The target is a bacterial protein of the thermonuclease family, possibly a single domain of it. The site spans two helical stretches and neighboring loops, with a mix of charged, polar and hydrophobic side chains. The binder is a 126-residue nanobody, numbered sequentially along its chain. All structures and changes in binding here are computed, not measured.

Target sequence: MMFENVHEREYYLPRFRSWTYGLLLMISCVFFFQGYESCRASSDSDALFSVSVIKIIDGDTIEVKHLGKKLRVRLWGIDTPEWQQRFSHKAREFTRQHVQGRQVELQSKTWDKYGRLVALVEVGGRSLNEDLIMEGLAWVHIYYCKEPICREWRQLEKEARSARRGLWQDNKPVPPWKWKQSYR

Starting nanobody: QVQLQESGGGLVQAGGSLRLSCAASERTFNELYMGWFRQGPGKEREFAAAINWIVGNTYYADSVKGRFTISRDNDKNTVYLQMNSLKPDDTAVYYCAATNNSIKGFRDGRNKDNYWGQGTQVTVSS

Here is the predicted structure of the unmutated complex.
């Protein structure tokens, strides 16, 4: 039900979406060189690549053009407010101002079940994921942020809370994943 | 093509107050942060204060925290720096700056996308 609005139509990725694309490249590398360790060290999930931003969906989701094709990118490890939550519009506007009219660099983490590329997003050498946390416009996701960088991000979130930035102006802000459960 | 115009500089006695203004000459909404840097005699330019244009969050260098207050008026595309309890060490050229990049890059002063004003002199006499 939540996925039936404009965002869900954009979850339907183009036919040439990349799961198979990335996998085929990795498989070819492994078989051809017989040096599995070398190929594994250069996996697609660690690759940085530049893309042009064409559309802002919300604070943690953008649409980009890569090799002539549209691609939905979900910011890894964080959640911005949901529709109707306070600060949802400000998070979207911050992301728009941060990336509009610019190229961004992506570090792929995974593909989700909706066909979005889940990634770290950099602009001018700085992390958009991190900047949203610092401004109090995103939560560090309690379930998905399980890497060493997440310790630093939780510290930044604590600092944003102490400074009462964005979301933290509210005494009892509701995390986006709890909001979804409450307001179906 | 943001053009930044500072005003409000001058001579003030130690312990006094001064308010700087910086107006953007055209509306530009690519800017995420506006703020102030300063360069004292024989020193490198250093960050003083910044404000997020969208949310209004503020950031200060340790040397000015508690004495300086940055604020904004979005309708006038203007930021202000209220400087209280001024000390001779605050003597500097104060530069307004704006960026469409991150606060970390802005504070470091290394952001190539920064727009800079011409600067306004603040002199604090003993």
């Amino acid at each position: 039900m939540m996925f039936e609005n404009v965002h869900e139509r954009e979850y339907y990725l183009p036919r040439f979406r990349s799961w198979t694309y990335g996998l085929l490249l990795m498989i070819s590398c492994v078989f051809f060189f017989q040096g599995y360790e070398s190929c594994r060290a250069s996996s697609d999930s660690d690759a940085l690549f530049s893309v042009s931003v064409i559309k802002i969906i919300d604070g943690d989701t953008i649409e980009v053009k890569h090799l002539g094709k549209k691609l939905r990118v979900r910011l890894w490890g964080i959640d911005t407010p949901e529709w109707q939550q306070r600060f949802s519009h400000k998070a979207r506007e911050f992301t728009r101002q941060h990336v509009q009219g610019r190229q961004v660099e992506l570090q792929s983490k995974t593909w989700d079940k909706y066909g979005r590329l889940v990634a770290l997003v950099e602009v001018g050498g700085r992390s958009l994921n991190e900047d949203l946390i610092m401004e109090g416009l995103a939560w560090v996701h309690i379930y998905y942020c399980k890497e060493p960088i997440c310790r630093e991000w939780r510290q930044l979130e604590k600092e944003a809370r102490s400074a009462r930035r964005g979301l933290w102006q509210d005494n009892k802000p509701v995390p986006p994943w709890k909001w979804k459960q409450s307001y179906r | 093509q943001v053009q930044l115009q500072e005003s409000g500089g001058g001579l003030v006695q130690a312990g006094g107050s001064l308010r700087l203004s910086c107006a953007a000459s055209e509306r530009t909404f690519n800017e995420l942060y506006m703020g102030w840097f300063r360069q004292g005699p024989g020193k490198e330019r250093e960050f003083a204060a910044a404000i997020n244009w969208i949310v209004g969050n503020t950031y200060y260098a340790d040397s000015v925290k508690g004495r300086f207050t940055i604020s904004r008026d979005n309708d006038k595309n203007t930021v202000y720096l209220q400087m209280n309890s001024l000390k001779p060490d605050d003597t500097a050229v104060y530069y307004c700056a704006a960026t469409n990049n991150s606060i970390k890059g802005f504070r470091d002063g290394r952001n190539k996308d920064n727009y800079w004003g011409q600067g306004t002199q603040v002199t604090v006499s003993s």

Each design makes substitutions in the best design so far, initially the starting nanobody, and is compared with it.

Q: The binder's L32, in CDR1, rests against target Q97 and H98. Is L32N a gain or a loss for binding?

A: Seemingly neither; the prediction is a wash. N32 hydrogen-bonds to H98 and still leans on it, but no longer touches Q97, and binder V55 loses target L137. The new polar contact may roughly repay the lost packing. L32 stays.

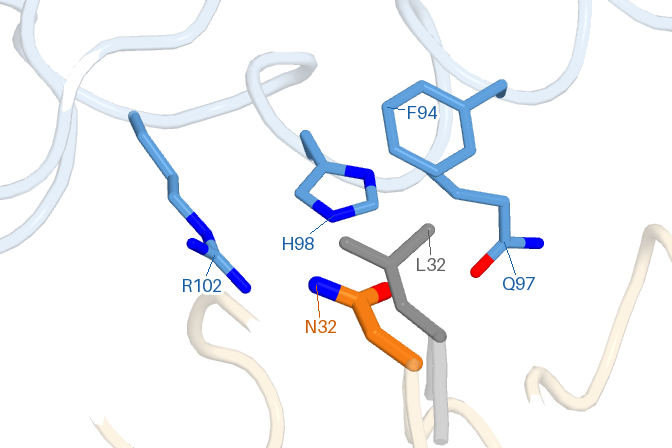
L32N beside target F94, Q97, H98 and R102, with the old side chain gray, the new one orange and target residues blue. Only one of the repeated predictions is pictured each time, with dashes for its possible hydrogen bonds; the text counts only contacts that most of the models share.

Q: Binder Y33, in CDR1, hydrogen-bonds to target E135 and lies against it. What is the expected effect of Y33Q?

A: It is expected to diminish binding, and the model cannot place the variant reliably. Glutamine can donate a hydrogen bond too, but probably lacks the reach and broad face of the tyrosine ring. Y33 stays.

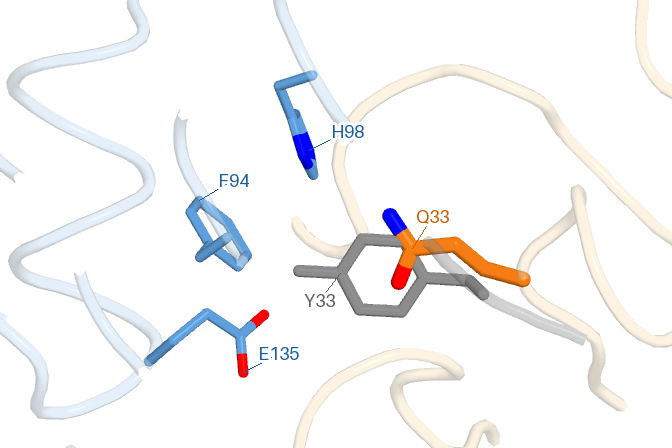
Y33Q with target F94, H98 and E135.

Q: Binder Y59, in CDR2, also hydrogen-bonds to target E135, and presses against both it and R165. Y59N: keep or toss?

A: Toss; predicted binding worsens greatly, and no dependable binding position emerges. Asparagine is likely too short to reach the carboxylate and too small to cover the arginine.

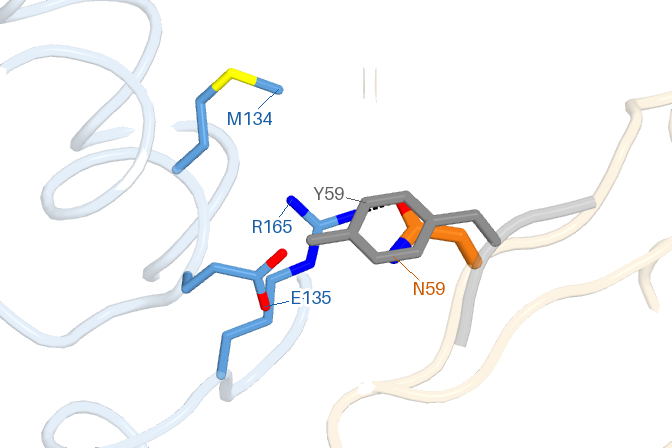
Y59N with target M134, E135 and R165.

Q: Binder L32 touches target Q97 and H98. N57, in CDR2, hydrogen-bonds to the side chain and backbone of target E135 and rests on R165. Is L32E/N57L bad news for binding?

A: Yes, the prediction is very bad news, with the docking left uncertain. Leucine cannot make the amide's hydrogen bonds, and glutamate brings a charge where a hydrophobic side chain sat. Either could be responsible, and neither is kept.

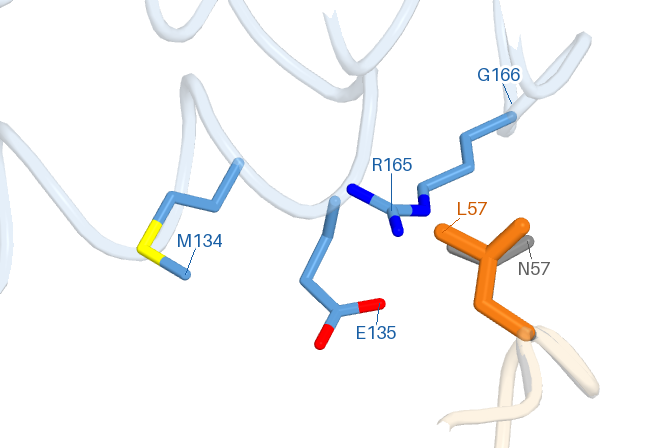
N57L, laid onto the earlier design's pose, with target M134, E135, R165 and G166.

Q: Binder N100, in CDR3, hydrogen-bonds to target R102 through both backbone and side chain. Does N100Y make for a gain or a loss?

A: A predicted loss. The variant has no trustworthy placement, but the ring may crowd R102 and disturb the bonds that the compact amide allows. N100 stays.

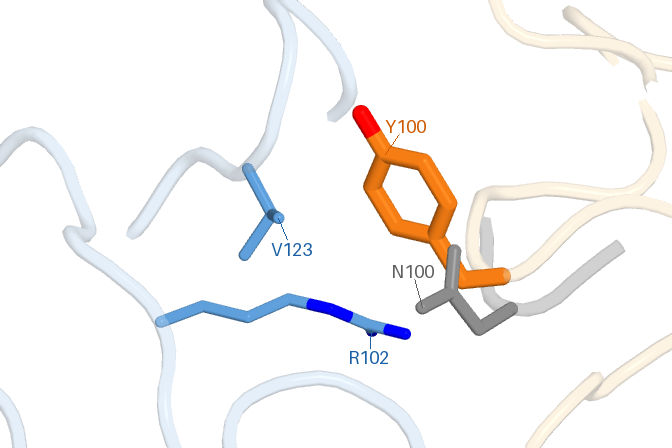
N100Y with target R102 and V123.

Q: Binder N57 bonds to target E135 and lies against R165. What should we expect from N57T?

A: Weaker binding is expected, and the model is unsure how the pair fits together. Threonine is polar, but its short, branched side chain probably cannot engage the side chain and backbone of E135 at once. N57 stays.

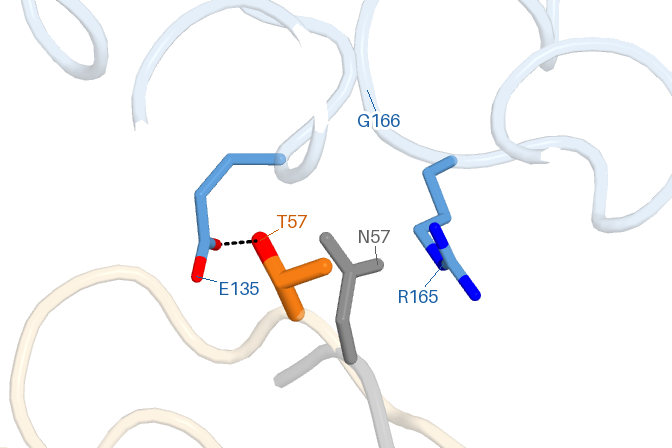
N57T with target E135, R165 and G166.

Q: The backbone of binder N30, in CDR1, hydrogen-bonds to target Q97, while D113, in CDR3, has no lasting contact with the target. Keep or toss N30L/D113R?

A: Toss; computed binding worsens, without a reliable arrangement to inspect. A backbone bond could survive a new side chain, so the contacts offer little explanation. Either substitution might alter its loop's shape.

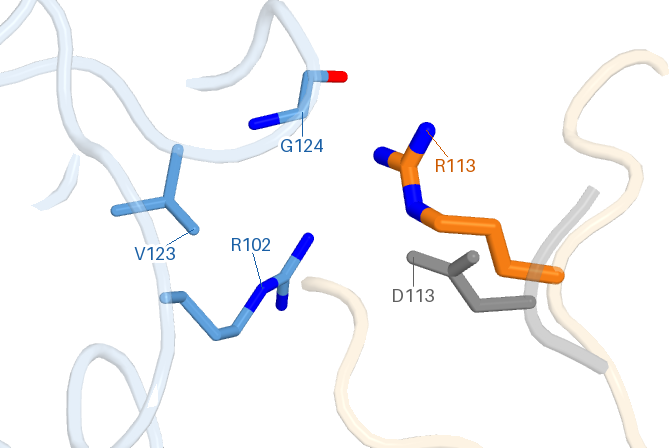
D113R, laid onto the earlier design's pose, with target R102, V123 and G124.

Q: Binder G105, in CDR3, only grazes target R126. Is G105T bad news?

A: No, it is very good news: predicted binding improves greatly. T105 itself merely brushes target G124 and R126. Elsewhere, binder N101 gains a hydrogen bond to target R102 and binder I54 settles against target K90 and F94, though binder K104 loses its salt bridge to target E152. Threonine restricts the backbone more than glycine does, so it may steady CDR3 in a useful shape. This becomes the best design so far.

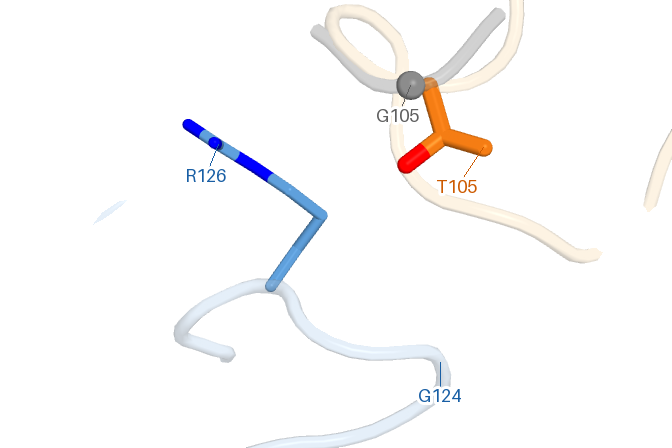
G105T with target G124 and R126.

Q: With T105 in place, binder N57 still bonds to target E135 and rests on R165. Is N57S a gain or a loss?

A: Seemingly a large loss, with no dependable complex predicted. Like threonine, serine offers a hydroxyl on a short side chain, probably a poor stand-in for the amide. N57 stays.

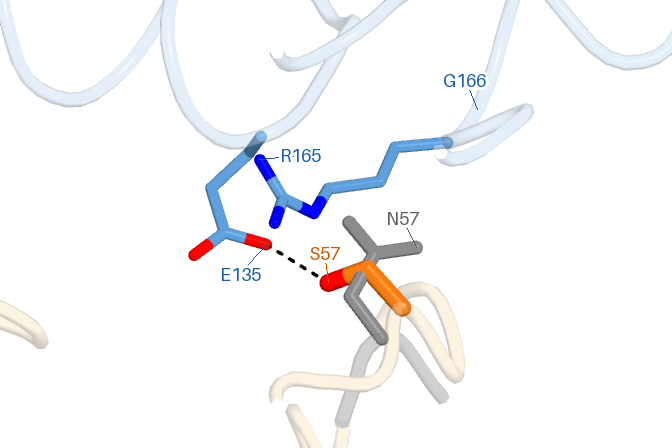
N57S with target E135, R165 and G166.

Q: Binder S102, in CDR3, sits against target R126. What effect is expected of S102K?

A: It is expected to diminish binding sharply, and the variant's position is unresolved. Lysine may be too long for the space, and its charge could be unwelcome beside the arginine. S102 stays.

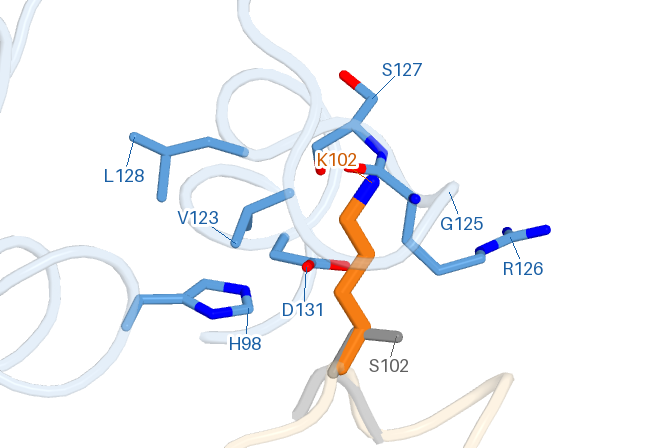
S102K, laid onto the earlier design's pose, with target H98, R126, S127 and D131.

Q: The same binder serine, against target R126, is now replaced by an aromatic residue. S102Y: keep or toss?

A: Toss; modelled binding is much worse, again with no firm placement. Tyrosine is uncharged and retains a hydroxyl, so bulk is the likelier problem it shares with lysine.

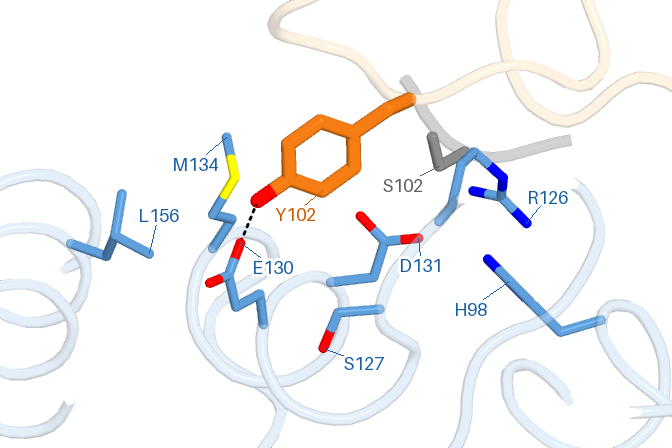
S102Y with target H98, R126, E130, D131 and M134.

Q: Binder N57 engages target E135 and R165, and N101, in CDR3, hydrogen-bonds to target R102. Is N57S/N101T bad news?

A: Yes, binding is predicted to fall steeply, and the nanobody shifts on the target. S57 keeps a bond to the E135 side chain but loses its backbone and R165, while T101 has no steady partner. Binder L32 leaves target F94, and binder I54 leaves target K90. New links from binder T58, Y59 and K104 to target R165, M134 and E152, respectively, apparently do not compensate. N57S alone already costs heavily, so the share of N101T is unclear. Neither is kept.

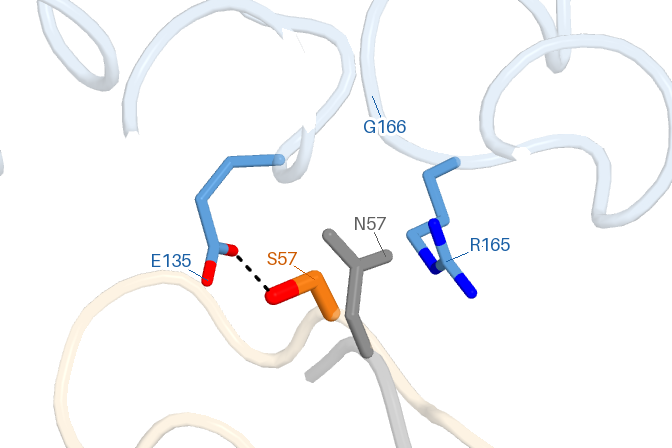
N57S, from the N57S/N101T design, with target E135, R165 and G166.

Q: Binder N57 lies between target E135 and R165. Would N57W be a gain or a loss?

A: A large loss in the prediction, with no credible docking. Tryptophan can stack on arginine, but here it probably cannot fit while preserving the bonds to E135. Smaller, larger and hydrophobic replacements all point to a need for the amide's particular geometry. N57 stays.

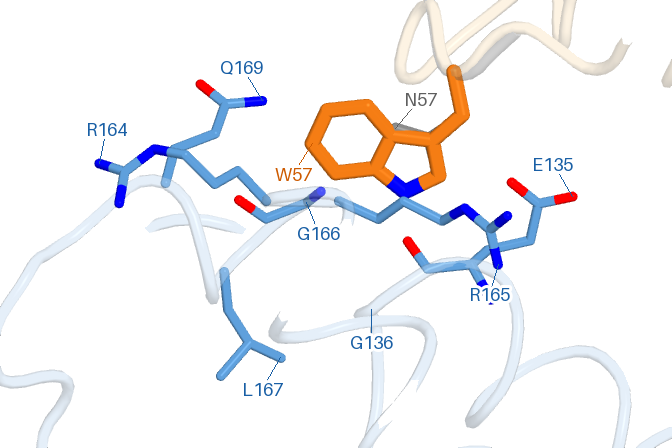
N57W, laid onto the earlier design's pose, with target E135, R164, R165 and G166.

Q: Binder I103, in CDR3, makes only glancing contact with target M134 and E135. What is the expected effect of I103K?

A: Binding is expected to weaken greatly, and the model finds no secure fit. Such light contacts do not explain so large a drop; isoleucine may help support the loop itself. I103 stays.

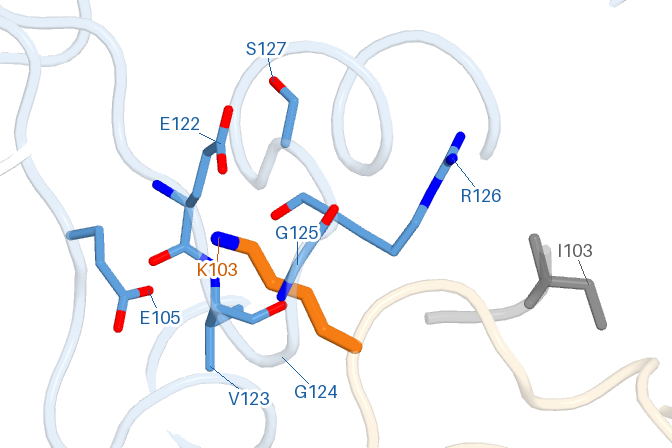
I103K, laid onto the earlier design's pose, with target E122, V123, G124 and R126.

Q: Binder E31, in CDR1, has no steady target contact. K104, in CDR3, forms a salt bridge with target E130 and lies against M134 and the similarly charged R126. E31L/K104R: keep or toss?

A: Keep; predicted binding improves greatly. R104 retains the lysine's contacts and adds a salt bridge to target D131, plausibly because its broad guanidinium group can span neighboring carboxylates. The backbone of L31 hydrogen-bonds to target Q97, and binder N30 now bonds to the backbone of target Q100. The credit cannot be divided between the substitutions, and both enter the best design so far.

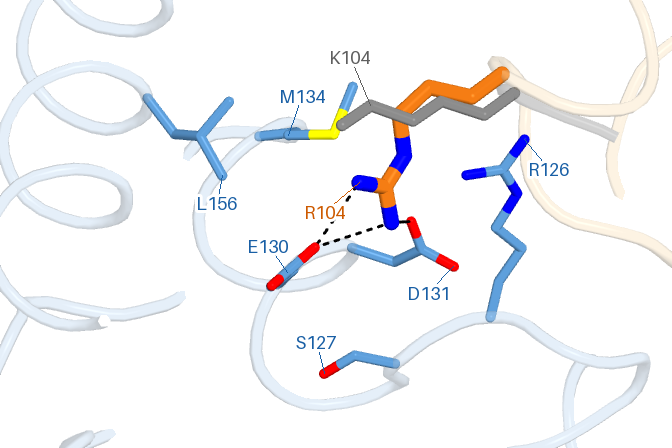
K104R with target R126, E130, D131 and M134.

Q: In this background, binder N57 bonds to the backbone of target G166 as well as to E135, and still rests on R165. Is N57S bad news here?

A: Yes, it is predicted to be much worse, with no reliable placement. The gains elsewhere do not seem to make up for serine's shorter reach. N57 stays.

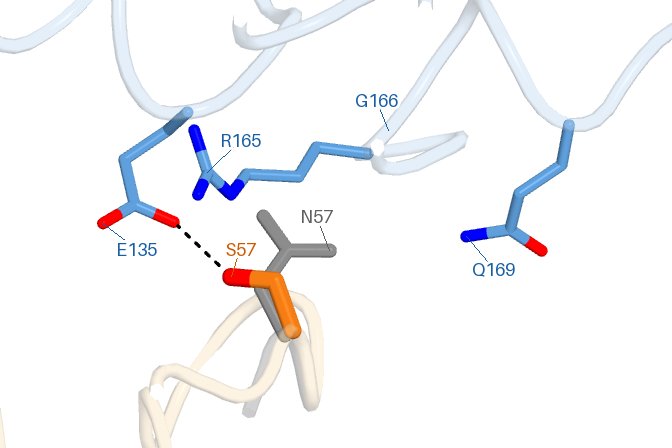
N57S with target E135, R165, G166 and Q169.

Q: Binder S102 now hydrogen-bonds to target D131 besides touching R126. Is S102G a gain or a loss?

A: Seemingly a large loss in computed binding. G102 only skims target H98 and D131. Binder I103 gains contact with target M134, but binder N30 and L31 lose their bonds to target Q100 and Q97. Glycine removes the hydroxyl and may loosen the loop. Taken with lysine and tyrosine, this suggests a spot suited to a small polar side chain. S102 stays.

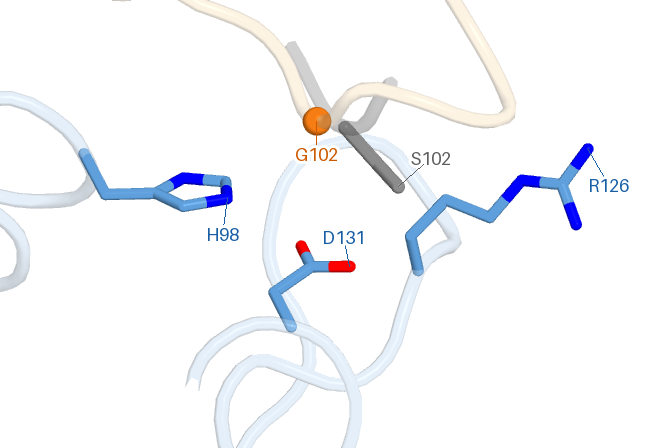
S102G with target H98, R126 and D131.

The best design overall carries E31L/K104R/G105T. It is predicted to bind far better than the starting nanobody, and its interface is modelled with confidence.

Final sequence: QVQLQESGGGLVQAGGSLRLSCAASERTFNLLYMGWFRQGPGKEREFAAAINWIVGNTYYADSVKGRFTISRDNDKNTVYLQMNSLKPDDTAVYYCAATNNSIRTFRDGRNKDNYWGQGTQVTVSS

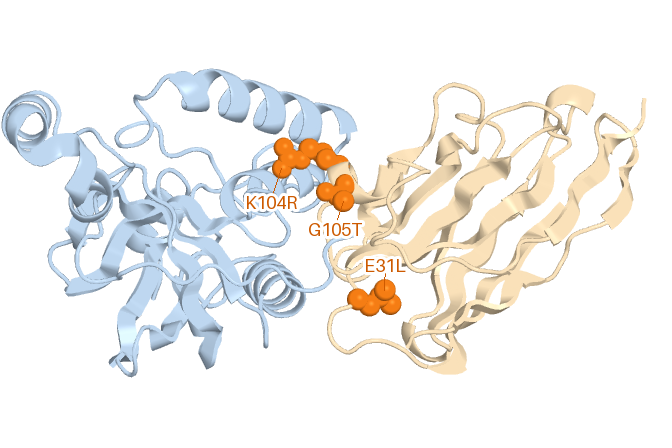
The final complex, with the target pale blue, the binder pale orange and side chains that differ from the start as orange spheres.

The predictions favor a binder that surrounds target E135 with hydrogen-bonding side chains: tyrosines at binder positions 33 and 59, and asparagines at 52 and 57. N52 is never varied, but every design replacing Y33, N57 or Y59 fares worse. Beside this cluster, binder L32, I54 and V55 cover target K90, F94, Q97, H98 and L137, although position 32 also tolerates asparagine.

In CDR3, the predictions favor asparagine at 100 and perhaps 101, facing target R102, along with serine at 102 by target D131, isoleucine over lysine at 103, and threonine over glycine at 105. Arginine at 104, reaching target E130 and D131, is favored together with leucine at 31. They argue against shortening the binder's tyrosines, replacing the amide at 57, putting a ring at 100, and either enlarging or removing the side chain at 102.